# Designing an antibody against an archaeal acylphosphatase

A lone phenylalanine is the only aromatic residue at this binding site. Its loop lies between a helix and an arginine-bearing strand of the target, an acylphosphatase from unclassified Candidatus Micrarchaeota. The structures and outcomes described here are all computed by a predictive model, and none is measured in an assay.

Target sequence: MACKRFVFEGRVQGVCFREKAARVARELGVKGWVRNLSGGGVECVVEGDAGEFLERVKNLSFPVRVDRVTQQDCAPERFDGFKVRASK

Starting antibody Fv: VH: QVQLQESGPGLVKPSETLSLTCTVSGGSSSSSVYKYGWIRQPPGKGLEWIGSIYYNGGAEYNPSLKSRVTISVDTSKNQFSLKMNSMTAADTAVYYCAREEYTLVSPNVLEYVLNIKYWGQGTLVTVSS VL: QSALTQPPSVSGAPGQRVAISCTGSSANIGGNNLVHWYQQLPRTAPKLLIYGNSARASGVPDRFSGSQSGTSASLVITGLQPEDEADYFCQSYDSSLGAYVFGTGTKVTVL

This is the structural model for those sequences.
């Protein structure tokens, strides 16, 4: 299964982004994790339907505002569901 | 190709409420993945953002206008609307509806940025007694 | 309301280079506050020209280029053509205000 890494930038910290992304992940049945970055962004690693995950998460409602998102392939990992990780 | 068309009255009396509708056609079978906005331009002047609606969520408004503006969406008709209360002569402007999208920066970089990609043709609203 | 500052006008002869500055602040240009540019031909709606500081919108000739440095952005038109005569606006998001902000606008005149 393909693994994708996303970095979301904009108004994405302090707006319940991580919790909302985790809800999307559970609804889609995708595995991985989400965490805040010290630079102000949010990092996600996703295994499964990463395309639908991206579409749902970049379009989360106010107060979330995604101005930029980048994606890249990542090394396969073993994931147990979808988790919120401590900030990096 | 997506097209946006404003409709509504061209003349509004002072203190009345402006009501405009934007109809989205072409290229889109679902409005739930796009963000829509209203921008205005007084004659001979610059552009002012009024607000945007997250089609699957809430709305965000220019703080200077927030107290008298409401943006809403009707997904069954592929339409979104603007209501602006307490109109004055200073509100005379061309009103544009617009669609915001995430656009890929280049073919070789998987980076998407949010931008105001499509604009309607605009409708002049004059506030006069 | 805060606006991004642009020169009111610039002019050039056909074939020349013109540059349009867009000056802002740390709240509205730089980092996640990307700059976009719009062309507005006479009596028409604005049209997206440059997005994400430097990417050209579909159908935009490569003689249009955008850049951003510090709290300023620039639109450059090389090989100026008569059809380039228009108003040009920069736009970004001001994170302090929570609002989209537009530049004051620049009229490009082709001599």
């Amino acid at each position: 299964m393909a693994c994708k890494r996303f970095v979301f930038e904009g108004r994405v910290q302090g707006v319940c982004f991580r919790e909302k992304a985790a809800r999307v992940a559970r609804e889609l049945g995708v595995k991985g994790w989400v965490r805040n970055l010290s630079g102000g962004g949010v990092e996600c690693v996703v295994e499964g339907d990463a395309g639908e995950f991206l579409e749902r998460v970049k379009n989360l409602s106010f107060p979330v505002r995604v101005d930029r998102v980048t994606q890249q392939d990542c090394a396969p990992e073993r994931f147990d569901g979808f988790k919120v990780r401590a900030s990096k | 190709q997506v097209q946006l068309q404003e409709s509504g009255p061209g003349l509004v009396k002072p203190s009345e409420t402006l009501s405009l509708t934007c109809t989205v056609s072409g290229g889109s079978s679902s409005s739930s993945v796009y963000k829509y906005g209203w921008i205005r331009q007084p004659p001979g002047k610059g552009l002012e953002w009024i607000g945007s609606i997250y089609y699957n969520g809430g709305a965000e408004y220019n703080p200077s206008l927030k107290s008298r503006v409401t943006i809403s969406v009707d997904t069954s008709k592929n339409q979104f609307s603007l209501k602006m209360n307490s109109m004055t002569a200073a509100d005379t402007a061309v009103y544009y509806c617009a669609r915001e999208e995430y656009t890929l920066v280049s073919p070789n970089v998987l980076e998407y940025v949010l931008n105001i990609k499509y604009w309607g043709q605009g409708t002049l609203v004059t506030v006069s007694s | 309301q805060s606006a991004l500052t642009q020169p009111p006008s610039v002019s050039g002869a056909p074939g020349q280079r013109v540059a349009i500055s867009c000056t802002g602040s740390s709240a509205n240009i730089g980092g996640n506050n990307l700059v976009h540019w719009y062309q507005q031909l006479p009596r028409t709606a604005p049209k997206l020209l440059i997005y994400g500081n430097s990417a050209r919108a579909s159908g935009v000739p490569d003689r249009f280029s955008g850049s951003q440095s510090g709290t300023s952005a620039s639109l450059v038109i090389t090989g100026l053509q008569p059809e380039d005569e228009a108003d040009y606006f920069c736009q970004s998001y001001d994170s302090s205000l929570g609002a989209y902000v537009f530049g004051t606008g620049t009229k490009v005149t082709v001599l």

Numbering runs sequentially along each chain. Binder residues carry VH or VL, and residues without a prefix belong to the target. Each candidate is made from, and compared with, the incumbent, the best design so far.

At the start, CDR-H3 pairs backbone to backbone with D67, V69 and Q71. CDR-H2 covers the F62 loop, while VL approaches R11, R65 and R68.

## The light chain and the arginines

What does VL Y93R, in CDR-L3, do? It is predicted to weaken binding greatly. The tyrosine hydrogen-bonds to R11 and packs against R65. Arginine keeps the packing and forms a salt bridge with D67, but loses the hydrogen bond and puts positive charge near R11 and R65. In these surroundings, repulsion may outweigh the new attraction.

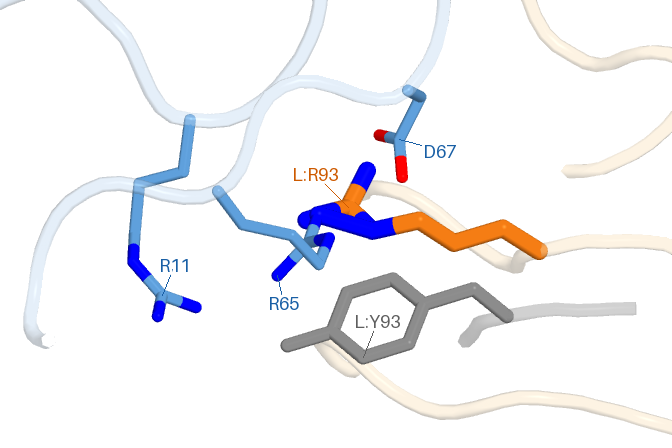
VL Y93R near R11, R65 and D67, with the old side chain gray, the new one orange and target residues blue. These views use one predicted model apiece and draw its polar contacts as dashes; a bond that most other predictions lack is treated as absent in the text.

How does VL L34D, in CDR-L1, fare? Predicted binding is improved, and this candidate becomes the incumbent. Leucine only grazes D67 and R68, whereas aspartate forms a salt bridge with R68. Nearby, VL N32 trades packing on E9 for a hydrogen bond, and CDR-H3 loses some packing on V69 and T70. The likely gain comes from giving the arginine an oppositely charged partner.

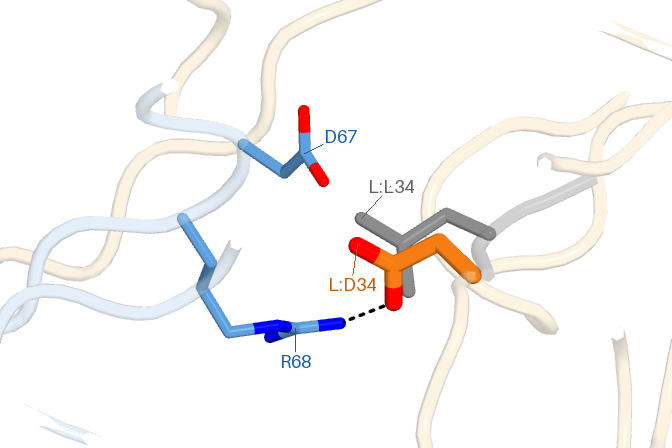
VL L34D beside D67 and R68.

## CDR-H3 along the target strand

What happens with VH S32R, VH N56R, VH L110H and VL Y93R together? The set is predicted to be very damaging. VH S32 and VH N56 have no stable contacts; their replacements respectively brush E55 and approach the like-charged target R56. VL R93 again lies against R65, here without a salt bridge. VH H110 keeps leucine's backbone pairing and packing with Q71. Repulsion is a plausible cause, though no individual change can be blamed.

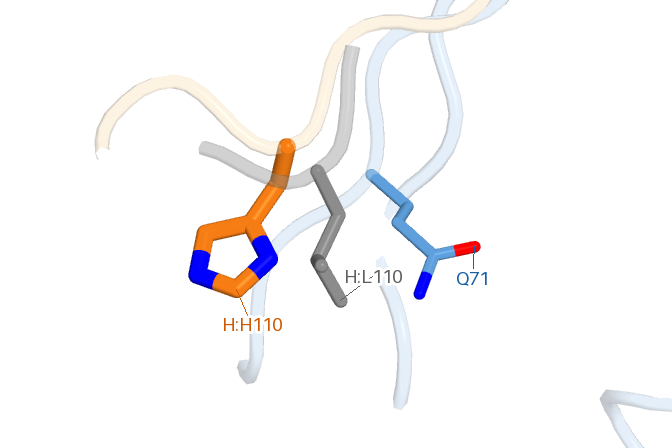
VH L110H beside Q71.

And VH Y55R with VH L110Y? Predicted binding is reduced. In CDR-H2, VH Y55 rests on N59, while the arginine finds no lasting partner. VH Y110 meets Q71 just as leucine does. The lost packing may matter, but the bulkier ring at VH 110 could also contribute.

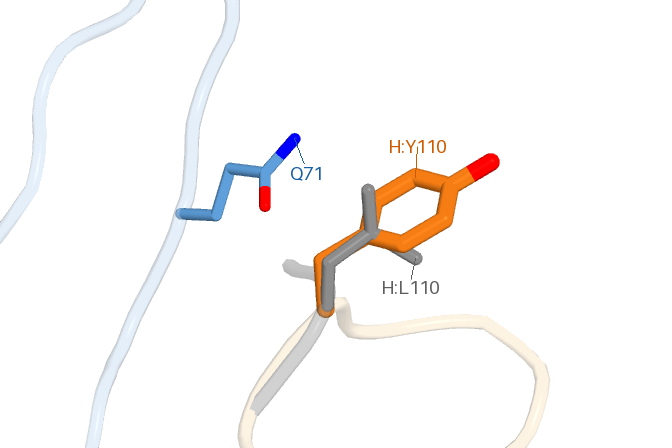
VH L110Y beside Q71.

What comes of VH Y102H with VH E111I? The pair is predicted to strengthen binding, and both changes are carried forward. Histidine retains tyrosine's packing on K58 and hydrogen bond to the V66 backbone, but no longer packs on V66. Isoleucine gives up glutamate's salt bridge with R68 while still lying against it, and VH Y112 gains packing on L54. With VL D34 supplying negative charge, a nonpolar neighbor may suit the hydrocarbon part of R68. Neither change can claim the credit alone.

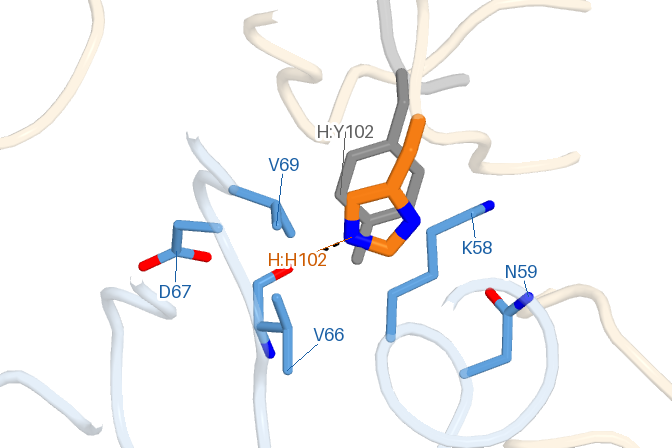
VH Y102H with K58, N59, V66, D67 and V69.

How does the interface respond to VH Y112K? This change is predicted to diminish binding sharply. Lysine keeps the backbone pairing with V69 but loses tyrosine's packing on L54. Farther away, VH Y54 leaves F62 and the V64 backbone for N59. A flexible, charged side chain is probably a poor cover for the target's leucine.

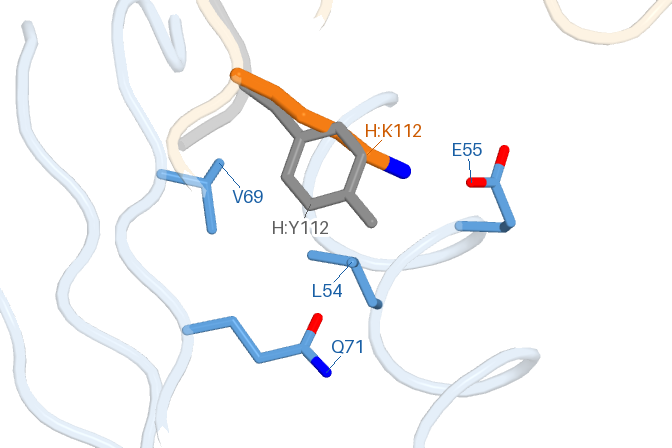
VH Y112K with L54, E55, V69 and Q71.

What about VH L110I with VL Y93W? Predicted binding is essentially unchanged, so the incumbent stays. Isoleucine preserves the contacts with Q71. Tryptophan still packs on R65 but lacks tyrosine's hydrogen bonds to R11 and R65, and VH V33 loses its packing on N59. Those hydrogen bonds appear dispensable in this combination.

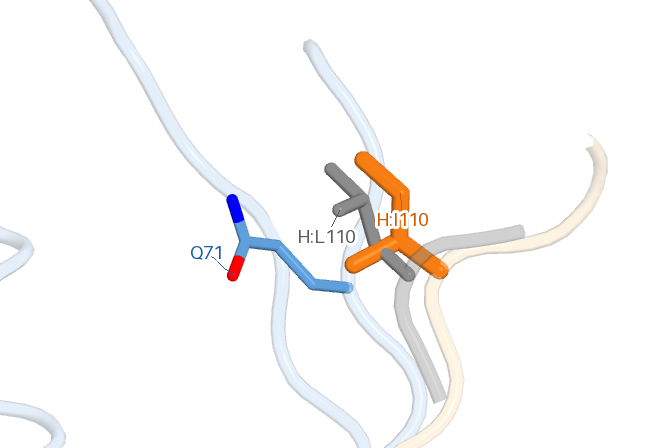
VH L110I beside Q71.

Where do VH L110D and VH I111Y lead? They are predicted to weaken binding. Both keep their predecessors' contacts and add hydrogen bonds, aspartate to Q71 and tyrosine to R68. VL N32 also bonds to R68. However, VH Y112 comes off L54, VH V33 comes off N59, and VH Y54 loses its bond to the V64 backbone. The new polar contacts apparently fail to compensate for a poorer fit elsewhere.

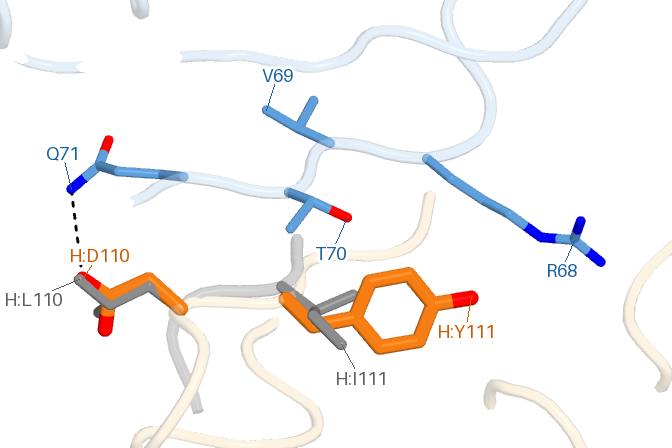
VH L110D and VH I111Y along R68, V69, T70 and Q71.

What follows from VH V113T, VH L114R, VL D34P and VL Y93R? Predicted binding is greatly reduced. The model cannot place this candidate reliably, so its contacts are unknown. In the incumbent, VH V113 packs on R68, VH L114 pairs with D67, VL D34 bridges to R68, and VL Y93 bonds to R11 and R65. Removing an acid while adding arginines beside this basic stretch may be responsible.

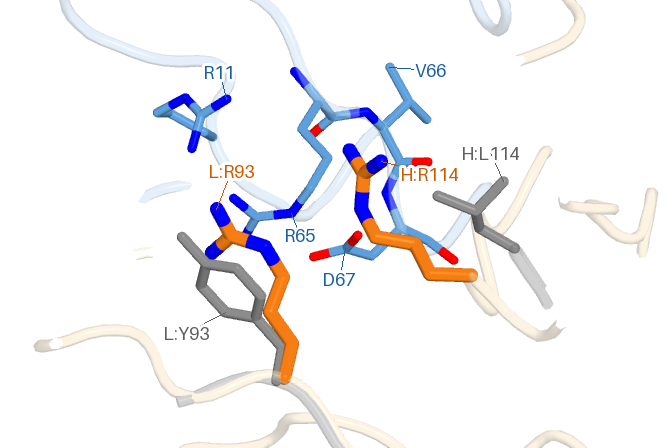
VH L114R and VL Y93R near R11, R65, V66 and D67, with the candidate laid onto the incumbent's pose.

## Around the F62 loop and its neighbors

How do VH V33K, VH E60D, VH L110Q and VL Y93R act together? They are predicted to boost binding, and all four enter the incumbent. VH K33 packs on N59 as valine does. VH D60 keeps the salt bridge with R11 but no longer packs on F62, and VH Q110 preserves the contacts with Q71. VL R93 trades tyrosine's hydrogen bonds for a salt bridge with D67, still lying against the like-charged R65.

CDR-H2 also shifts. VH Y54 releases L60 and the V64 backbone to bond with R11 and pack on R65, while VH N56 gains a backbone hydrogen bond to S61. This rearrangement may explain the gain, but it cannot be traced to one change. Given the earlier candidates, the effect of VL R93 seems to depend on its surroundings.

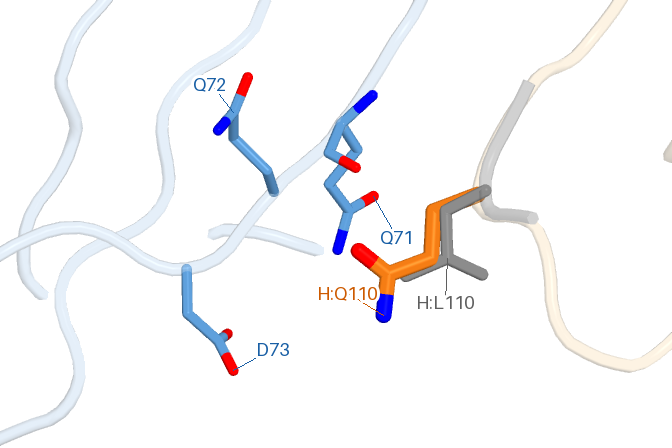
VH L110Q with Q71, Q72 and D73.

What is the effect of VH Y55H? It is predicted to be tolerated, with no gain to carry forward. Either ring only skims S61, so this position seems peripheral in the current pose. VH Y54 loses its packing on R65 at no evident cost.

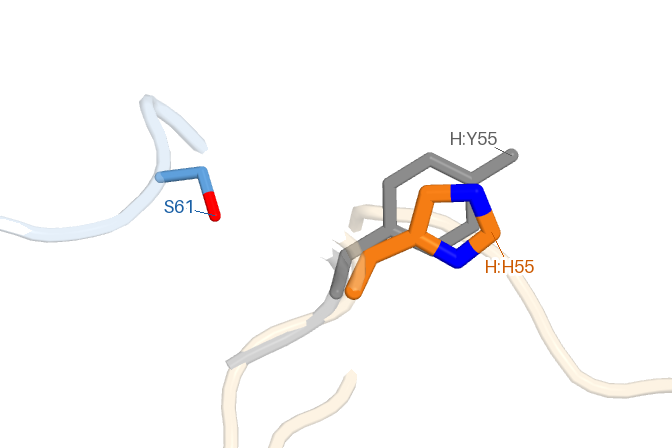
VH Y55H beside S61.

And VH N56D with VH Y112L? Predicted binding stays about level, and the incumbent remains. Aspartate keeps asparagine's hydrogen bond to the F62 backbone but loses its contacts with S61. Leucine maintains the V69 pairing and packs on both L54 and K58. Meanwhile, VH Y54 moves from R65 to V64, and VH H102 loses a hydrogen bond to N59. Set beside the lysine result, this suggests that VH 112 needs hydrophobic bulk but can do without a ring.

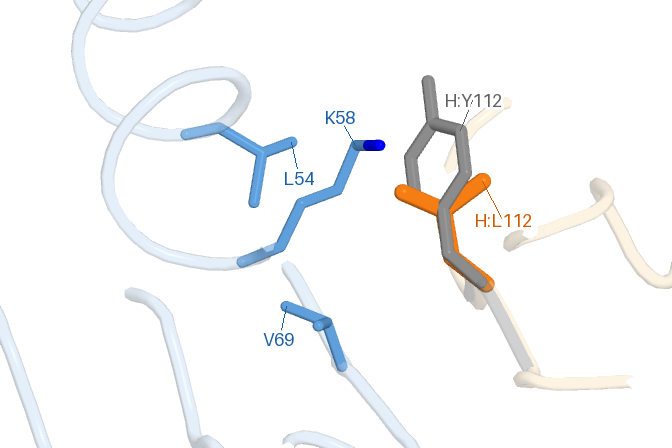
VH Y112L with L54, K58 and V69.

What if VH N56D is paired with VL G98D? Predicted binding is about the same, and neither is kept. VH D56 again lets go of S61, with the same shifts at VH Y54 and VH H102. VL D98 forms salt bridges with R11 and R65, where glycine has no persistent contact. VH K33 exchanges packing on N59 for a salt bridge with E55. Gains and losses may cancel, or each may be small.

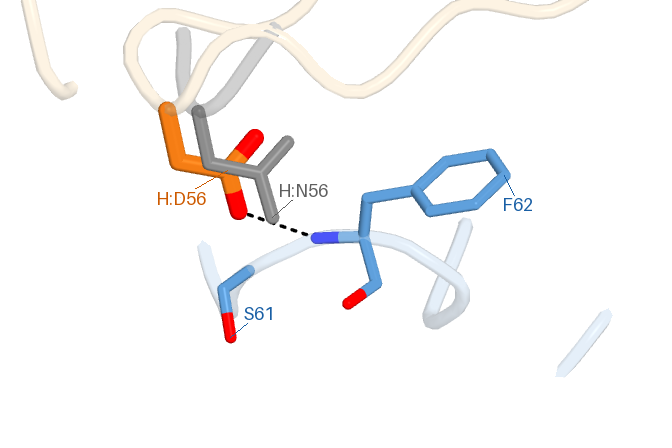
VH N56D beside S61 and F62.

How do VH Y54K, VH G58D, VH D60E and VL N53S fare? The combination is predicted to be damaging. Lysine abandons tyrosine's contacts with R11, S61, F62 and R65, reaching N59 and the L60 backbone instead. VH D58 packs on S61 and F62 and bonds to the F62 backbone, where glycine hardly reaches. VH E60 keeps the R11 salt bridge and restores packing on F62, while VL S53 loses a faint contact with R68.

Elsewhere, VH K33 leaves N59, VH N56 loses its hydrogen bonds to S61, and VL R93 nears R11. Losing the central tyrosine is a plausible cause, though its effect is not isolated.

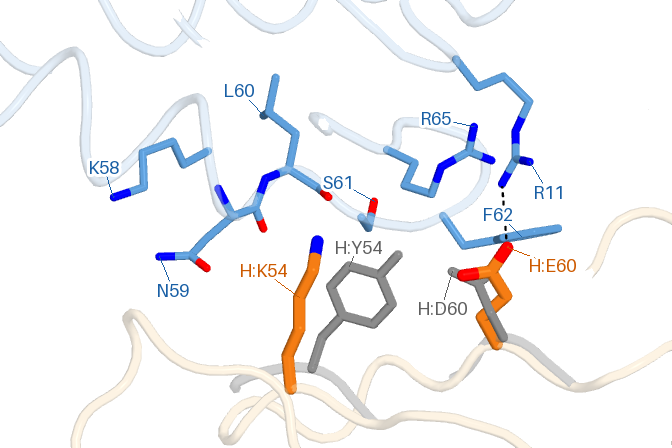
VH Y54K and VH D60E with R11, N59, L60, S61, F62 and R65, with the incumbent laid onto the candidate's pose.

What does VL G98D do alone? Predicted binding is effectively unchanged, so glycine stays. The aspartate again bridges to R11 and R65, and VH L114 gains packing on R65. These contacts do not explain the lack of benefit, although the cost of stripping water from charged groups could offset their attraction.

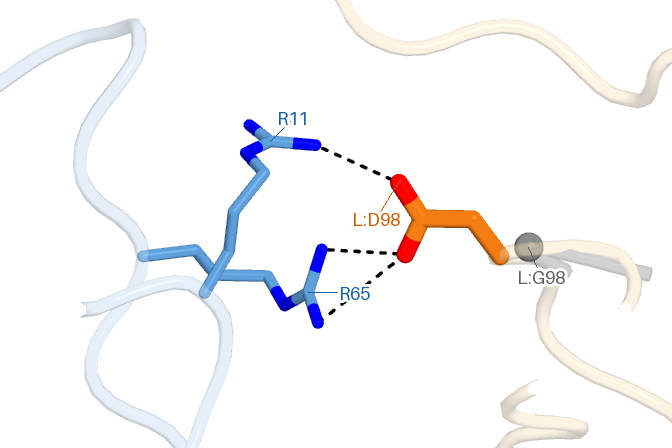
VL G98D beside R11 and R65.

## What this target wants

The best design carries VH V33K, VH E60D, VH Y102H, VH L110Q, VH E111I, VL L34D and VL Y93R. It is predicted to bind far more strongly than the starting antibody, and its interface is modelled with confidence.

Its sequence: VH: QVQLQESGPGLVKPSETLSLTCTVSGGSSSSSKYKYGWIRQPPGKGLEWIGSIYYNGGADYNPSLKSRVTISVDTSKNQFSLKMNSMTAADTAVYYCAREEHTLVSPNVQIYVLNIKYWGQGTLVTVSS VL: QSALTQPPSVSGAPGQRVAISCTGSSANIGGNNDVHWYQQLPRTAPKLLIYGNSARASGVPDRFSGSQSGTSASLVITGLQPEDEADYFCQSRDSSLGAYVFGTGTKVTVL

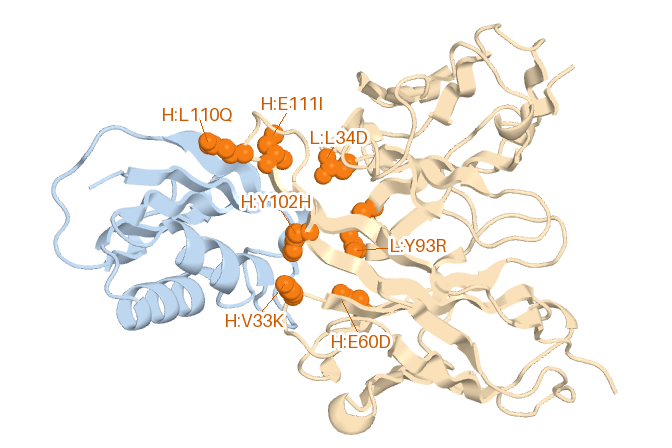
The final complex, with the target pale blue, the binder pale orange and side chains that differ from the start as orange spheres.

The predictions favor a CDR-H3 whose backbone pairs with Q71, V69 and D67 through VH 110, 112 and 114. VH 110 keeps that pairing with varied side chains, whereas VH 112 appears to need a hydrophobic one, such as tyrosine or leucine, against L54. Around R68, they favor an acid at VL 34, the only gain isolated to a single change, with nonpolar packing from VH 111 and 113. The best design also places tyrosine at VH 54 against the F62 loop, an acid at VH 60 facing R11, and histidine at VH 102 against K58.

The predictions argue against lysine at VH 112 and, less directly, at VH 54. They also discourage piling positive charge near the target's arginines: VL R93, which bridges to D67, appears in an improved design in only one combination. Extra hydrogen bonds and salt bridges do not reliably improve predicted binding, especially when existing packing is lost.